A binder for this RHS repeat protein from Lysinibacillus faces a surface made mostly of β-strands, where hydrophobic side chains lie among acids and bases. The chemical problem is to cover the greasy parts without stranding a charge or bringing like charges together.

Target sequence: MDIRQAWGNCISTTNPLGATEKFHYDHLNRLVRAHLSDGNDVQLKYNAYDDIIFAKDNHTQVAFDYTILGSLTSRKQGGKKVQFTYDTEEQLTAVINERGEAYTFERDTKGHIIKEIGFDDMEKTYERSPAGLVQRIQRPGNRWTAYQHDNLGNVIQTTMMARGKRLPMIKIVRY

Starting design, a 78-residue minibinder: MDLEELLKANLEEFDIIILAIPIPSSSSESSVEKSADELEEEVREIIEEYEPDKKFKIKRIIIRTPSGVQVLFLIYFL

Predicted complex (target, then binder):
Amino acid sequence: MDIRQAWGNCISTTNPLGATEKFHYDHLNRLVRAHLSDGNDVQLKYNAYDDIIFAKDNHTQVAFDYTILGSLTSRKQGGKKVQFTYDTEEQLTAVINERGEAYTFERDTKGHIIKEIGFDDMEKTYERSPAGLVQRIQRPGNRWTAYQHDNLGNVIQTTMMARGKRLPMIKIVRY
Amino acid sequence: MDLEELLKANLEEFDIIILAIPIPSSSSESSVEKSADELEEEVREIIEEYEPDKKFKIKRIIIRTPSGVQVLFLIYFL
């Protein structure tokens, strides 16, 4: 059962098991506090663009920073900071962990990821069809996964190589 | 931002994770719930891939603002 303000904001819910949650909104009708049925108490703050810049619950809090276009540039939680960098098209180019190590992404001219370099300098590369469908993922140690697609772009067959040994094919069907 | 990229950065650093992820706002209320279900399952699958030995709980809250709809995930490692 949902109870709503005159403006459509849900201020209370009770599920079929009798557990109740309560919600509070600011003058712009944005959620600023939630009292969850497990006793957790969530608080939120926003910038002028409706991005969440601060969230806390009973256990921790997190702060967020963004580009002018709304892409996340940093996340700070528990004294630890993770940073995100972007190219001129707002596509992610690196994740920088608290130790200053980078996880980097290379992209083709269509913006699809073709290579990742992890925090340990291990490489993962992607081979793609002209339509951008992933045909093969190459990992360190001569490990790889290959995919076949139907005319609708669904994966219909998966083949894997692990530690120089070919694994049984796995069929995955999606619409 | 790709959800997998975001989670990778956070899974190594934190025992409790709070994420806010946008979803399409033009959807009906039932479509918003379906999108949130699909997003939660994707989050769960990624965590299970990178932290297969950890148990966790996911709680979500759907946040509506004038600029759109976001799903807030509260992820607790047990």

Every structure and binding effect here is a computed estimate that only experiment could confirm. Each round alters the best design so far and is judged against it.

## Round 1: positions 12, 18 and 67

Glu12Ser + Ile18Leu + Ser67Asp is predicted to make the design bind the target worse. The variant cannot be placed reliably, so we have only the old contacts. Binder Glu12 merely grazes the target's Arg99, while Ile18, in the first strand, packs against target Val62. In a binder loop, Ser67 hydrogen-bonds to target Asp50. An aspartate there could repel that acid, though no substitution is tested alone.

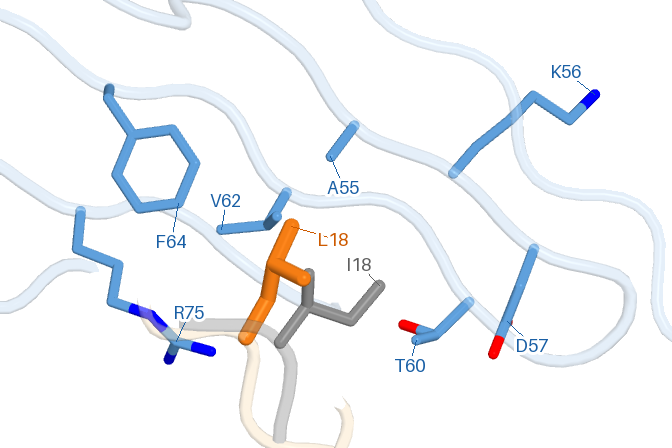
Ile18Leu laid onto the earlier pose near target Val62 and Arg75, with the old side chain gray, the new one orange and target residues blue. The close-ups each come from a single predicted structure, whose polar contacts are dashed; some don't hold up in repeat predictions, and the text doesn't count them.

## Round 2: positions 18, 61 and 66

Checked in silico, Ile18Tyr + Ile61Tyr + Pro66Met looks like a downgrade. The original residues rest on the target's Val62, Leu36 and Arg30, respectively. Tyrosines may be too bulky for these strand positions, but without a trustworthy pose that remains a guess.

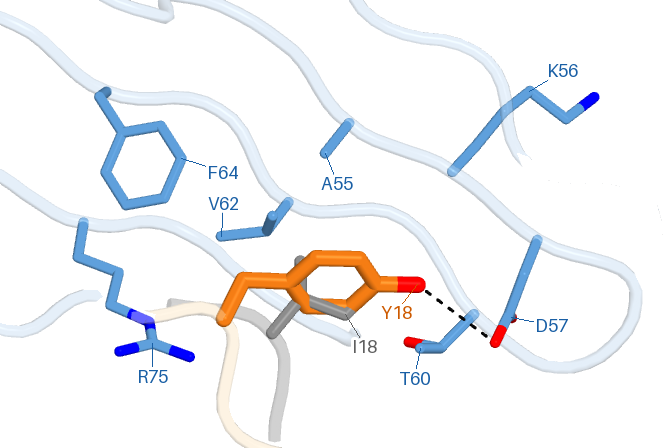
Ile18Tyr with target Thr60, Val62 and Phe64.

## Round 3: positions 5 and 76

According to the prediction, Glu5Gly + Tyr76Leu makes the binder worse at holding the target, and no dependable pose emerges. Glu5, in the binder's first helix, lies against target Leu92 and Phe105; glycine has no side chain to pack and tends to loosen helices. In the third strand, leucine cannot supply Tyr76's hydrogen bonds to target Asn40 and Asp57. Either loss could matter.

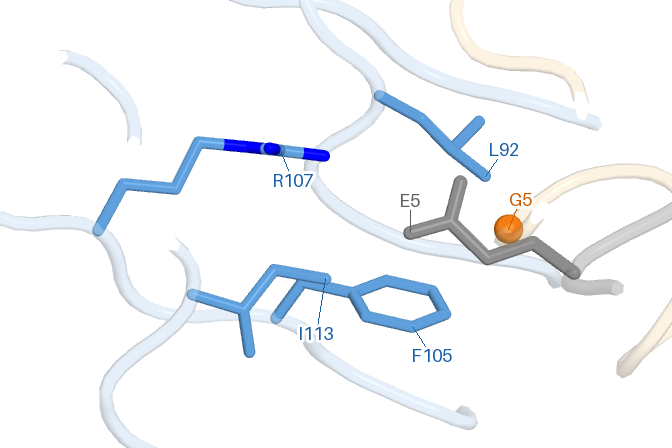
Glu5Gly with target Leu92, Phe105, Arg107 and Ile113.

## Round 4: positions 14 and 74

With Phe14Tyr + Leu74Arg in place, predicted binding falls. The binder's loop residue Phe14 packs against target Arg75, Gln77 and Lys80, and Leu74 covers target Val42. Burying arginine against a valine would plausibly be costly, but the variant's pose is too uncertain to tell.

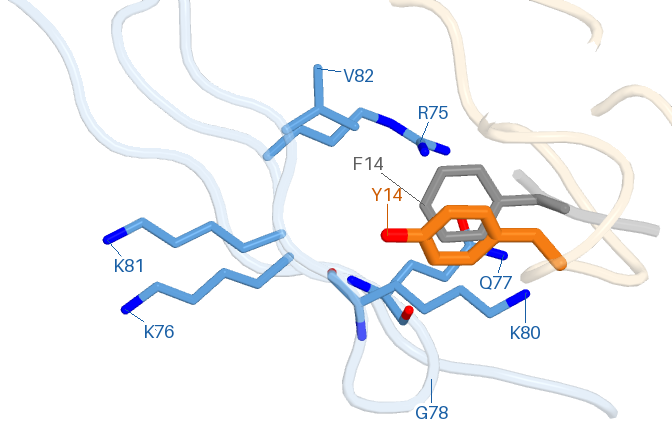
Phe14Tyr laid onto the earlier pose beside target Arg75, Gln77, Lys80 and Val82.

## Round 5: position 16

When it comes to Ile16Pro, modelled binding gets better, and the substitution is carried forward. Both residues touch the target's His59 and Thr60 and make a backbone hydrogen bond to its Gln77, so contacts do not explain the gain. Proline may stiffen this binder loop in a useful shape.

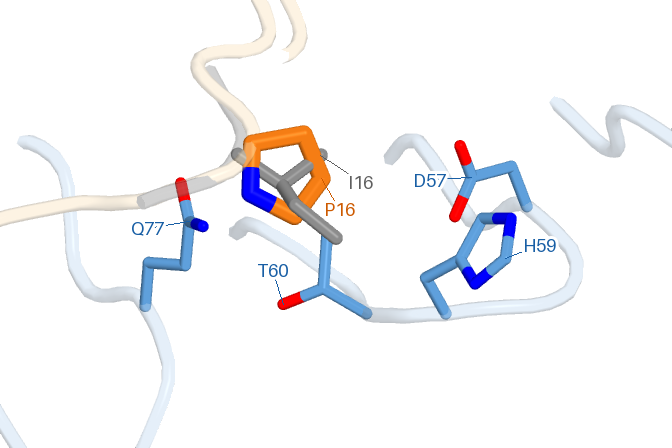
Ile16Pro with target Asp57, His59, Thr60 and Gln77.

## Round 6: positions 6 and 66

Leu6Asp + Pro66Arg is predicted to make little difference to binding and is set aside. Binder Asp6 keeps leucine's contact with target Phe84 and adds a salt bridge to target Arg75. The cost of stripping water from the acid may cancel that benefit. Arg66, like the proline it replaces, only brushes the target.

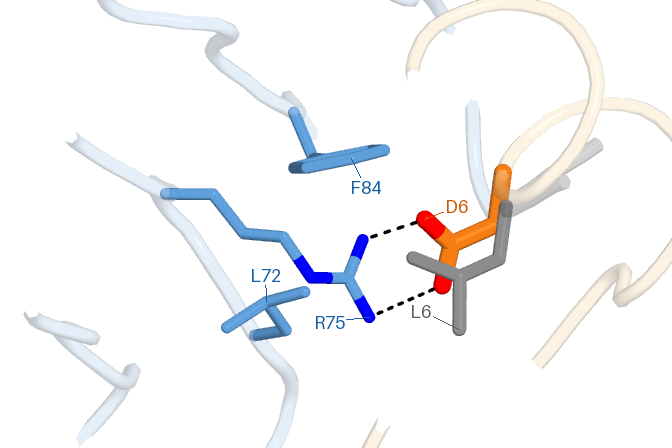
Leu6Asp with target Leu72, Arg75 and Phe84.

## Round 7: positions 9 and 61

In silico, Ala9Val + Ile61Leu looks like an upgrade, and both are kept. On the binder's helix, Ala9 touches target Phe84 and Val95, whereas valine reaches Val82, Val95 and Phe119. In the second strand, Leu61 holds on to target Val42 and trades Leu36 for Leu31 and Ala34. Either may fill hydrophobic space better, apparently outweighing binder Lys8's lost contacts with target Tyr103.

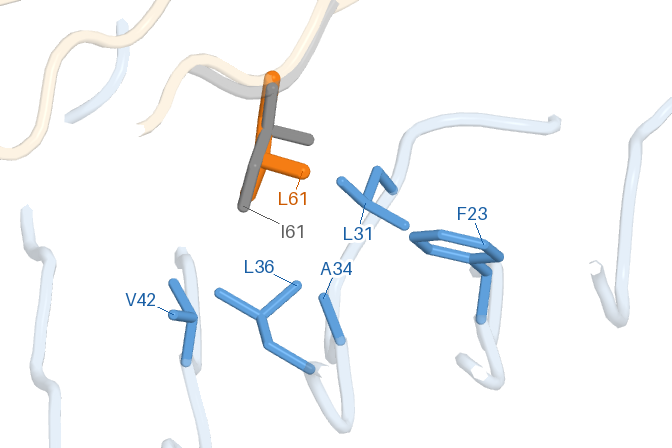
Ile61Leu with target Phe23, Leu31, Ala34, Leu36 and Val42.

## Round 8: positions 13, 18 and 70

The prediction is that Glu13Lys + Ile18Leu + Gln70Tyr makes the binder far worse at holding the target. Binder Lys13 pairs with target Glu98 but gives up glutamate's salt bridge to Arg99 and backbone hydrogen bond to Lys80. Leu18 loses target Thr60 and the backbone bond to Arg75, while position 70 stays marginal. Binder Val9 also leaves target Val82 and Phe119, suggesting a wider disturbance that a new salt bridge cannot repay.

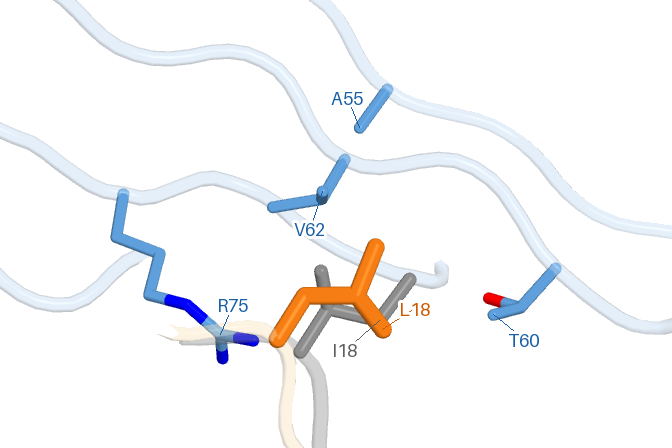
Ile18Leu with target Ala55, Thr60, Val62 and Arg75.

## Round 9: positions 5 and 68

With Glu5Gln + Gly68Lys in place, predicted binding rises, and the pair is carried forward. Binder Glu5 hydrogen-bonds to target Tyr103 but sits near the like charge of Glu116; neutral glutamine packs on Phe105 instead. Where Gly68 makes no lasting contact, lysine lies against target Asp50 and forms a salt bridge with Asp51. Both changes suit acidic surroundings, and either could account for the gain.

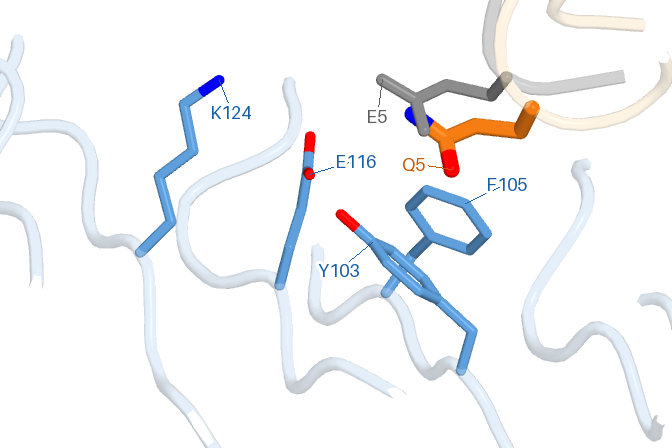
Glu5Gln with target Tyr103, Phe105, Glu116 and Lys124.

## Round 10: positions 14 and 18

As for Phe14Leu + Ile18Val, computed binding gets worse. Binder Phe14 spans target Arg75, Gln77, Lys80 and Val82, while leucine retains only Arg75. Val18 keeps target Val62 and gains Phe64, but loses Thr60 and the backbone bond to Arg75. The smaller side chains probably leave this region underfilled.

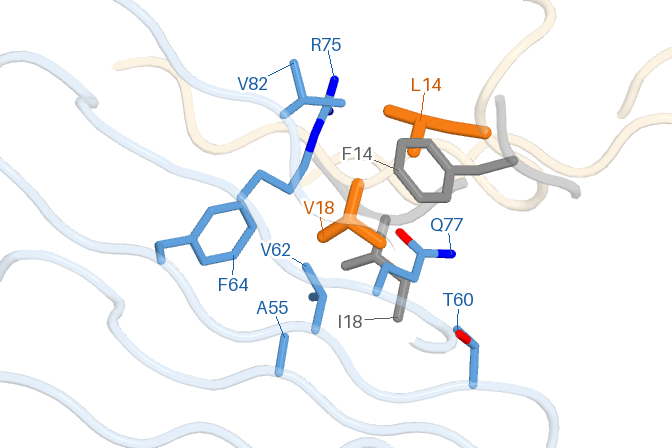
Phe14Leu + Ile18Val with target Val62, Phe64, Arg75, Gln77 and Val82.

## Round 11: positions 8 and 59

Lys8Leu + Lys59Thr should, by prediction, leave the design binding no differently, and it is not kept. Binder Lys8 only skims target Tyr103, and leucine finds no steady partner. Thr59 gives up lysine's salt bridge to target Glu21 and most of its contact with Leu36. That bridge may be worth little, as exposed ion pairs often are.

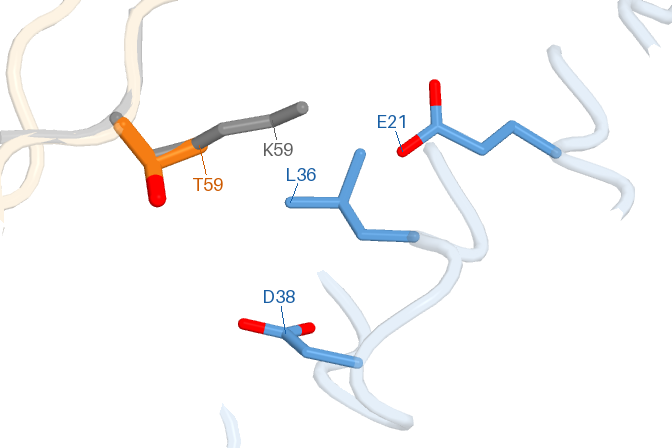
Lys59Thr with target Glu21, Leu36 and Asp38.

## Round 12: positions 13 and 59

Checked computationally, Glu13Ile + Lys59Arg looks like an improvement and becomes the best design so far. Binder Ile13 packs against target Lys80, Asn97 and Glu98. It forfeits the Arg99 salt bridge and the backbone bond to Lys80, but no longer puts an acid beside Glu98. Arg59 preserves lysine's contacts with target Glu21 and Leu36, and binder Asp2 gains a salt bridge to target Arg107. Position 13 changes more, though its share is not isolated.

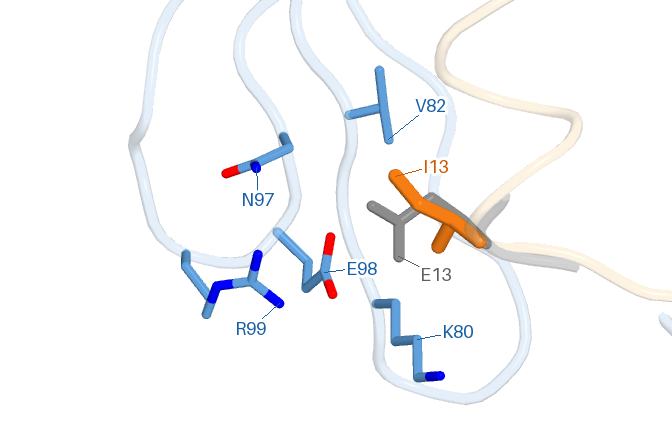
Glu13Ile with target Lys80, Val82, Asn97, Glu98 and Arg99.

## Round 13: positions 6 and 18

According to the prediction, Leu6Ile + Ile18Leu leaves the binder's hold about the same, so neither is adopted here. Binder Ile6 keeps target Phe84 but loses Leu92. Leu18 retains isoleucine's contacts and adds target Lys56 and Asp57. Small gains and losses may cancel, and leucine at 18 evidently need not be harmful.

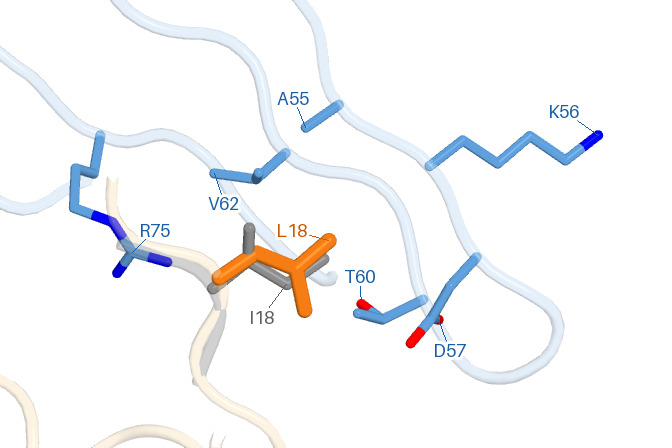
Ile18Leu with target Ala55, Lys56, Asp57, Thr60, Val62 and Arg75.

## Round 14: position 6

With Leu6Phe in place, modelled binding falls. The ring still touches the target's Phe84 but exchanges its Leu92 for Leu72. Farther along, binder Ile13 and Phe14 both lose target Lys80. Since the smaller aspartate and isoleucine are tolerated in their combinations, the ring's bulk may be nudging the helix.

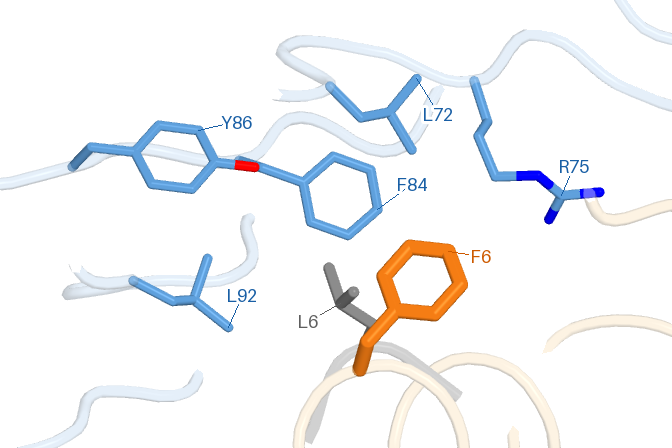
Leu6Phe with target Leu72, Phe84 and Leu92.

## Round 15: position 61

Now, when it comes to Leu61Val, predicted binding gets worse. Binder Leu61 lightly touches target Phe23, Leu31, Ala34, Leu36 and Val42, whereas valine settles on Leu36 alone. The shorter side chain probably cannot span this patch, suggesting that light contacts add up. Binder Ser67 also loses a hydrogen bond to the backbone of target Tyr49.

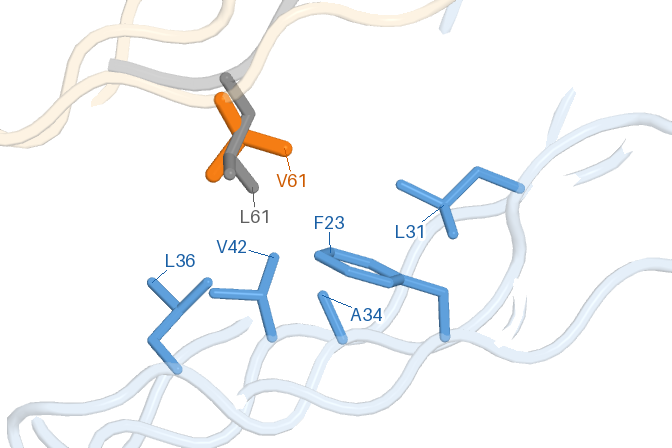
Leu61Val with target Phe23, Leu31, Ala34, Leu36 and Val42.

## Round 16: positions 10, 12 and 18

Asn10Leu + Glu12Met + Ile18Leu is predicted to make the design bind better, and all are kept. Binder position 10 trades a hydrogen bond to target Arg75 for packing on Phe84. Glu12 has no steady partner, but methionine reaches target Tyr103 and Phe119. Leu18 reproduces isoleucine's contacts, so the likelier source of the gain is the helix's wider cover of aromatic rings.

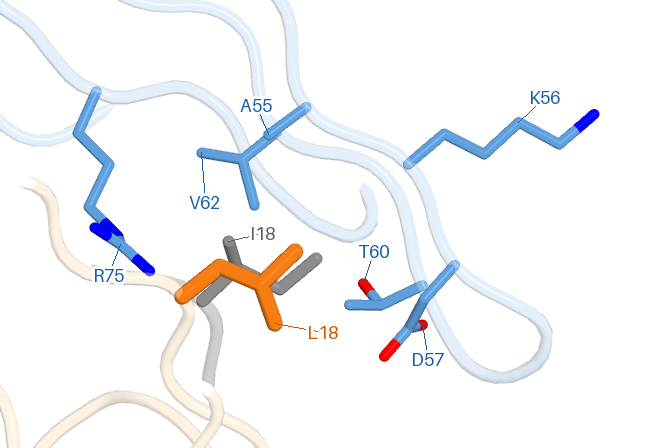
Ile18Leu with target Ala55, Thr60, Val62 and Arg75.

## Round 17: positions 9 and 12

In silico, Val9Ala + Met12Ser looks like a downgrade and is dropped. Binder Val9 and Met12 both pack on target Tyr103 and Phe119. Alanine keeps only target Val95, serine makes no stable contact, and binder Leu10 shifts from target Phe84 to Arg75. Uncovering the aromatic patch is the probable cost.

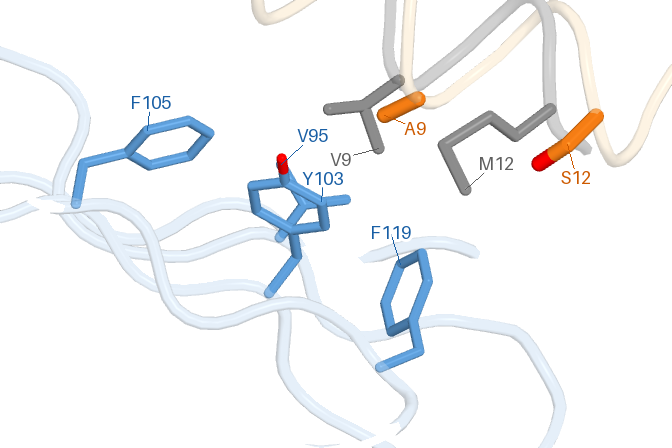
Val9Ala + Met12Ser with target Val95, Tyr103, Phe105 and Phe119.

## What this target wants

The best design overall comes from round 16. It is predicted to bind far better than the start, with a confidently modelled interface.

Final sequence: MDLEQLLKVLLMIFDPILLAIPIPSSSSESSVEKSADELEEEVREIIEEYEPDKKFKIRRLIIRTPSKVQVLFLIYFL

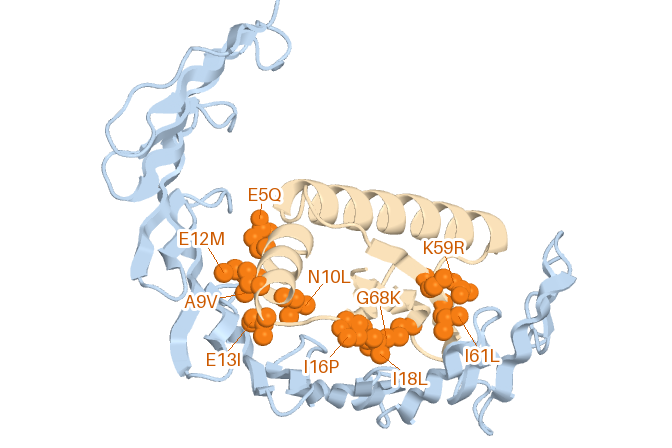
The final complex, with the target pale blue, the binder pale orange and side chains that differ from the start as orange spheres.

The predictions favor a hydrophobic face on the binder's first helix, with Leu6, Val9, Leu10, Met12 and Ile13 covering the target's Val82, Phe84, Val95, Tyr103 and Phe119. In the following loop they favor a phenylalanine ring at 14 and proline at 16. The strands call for medium aliphatic side chains: leucine or isoleucine at 18 over target Val62, and leucine at 61 over Val42. Binder Ile63 and Leu72 also pack here but are never varied.

Around this core, the favored designs match the target's acids. Binder Gln5 is neutral where glutamate sat near target Glu116, Lys68 pairs with target Asp51, and Ser67 and Tyr76 hydrogen-bond to target Asp50 and Asp57, respectively. Binder Arg59 meets target Glu21 and Asp38, although a charge at 59 may be dispensable.

The clearest things to avoid are phenylalanine at binder position 6 and valine at 61. Combined substitutions also warn, less directly, against shrinking positions 9, 12, 14 or 18, and against an acid at 67 or arginine at 74. Throughout, the predictions favor well-fitted hydrophobic packing more consistently than an extra salt bridge.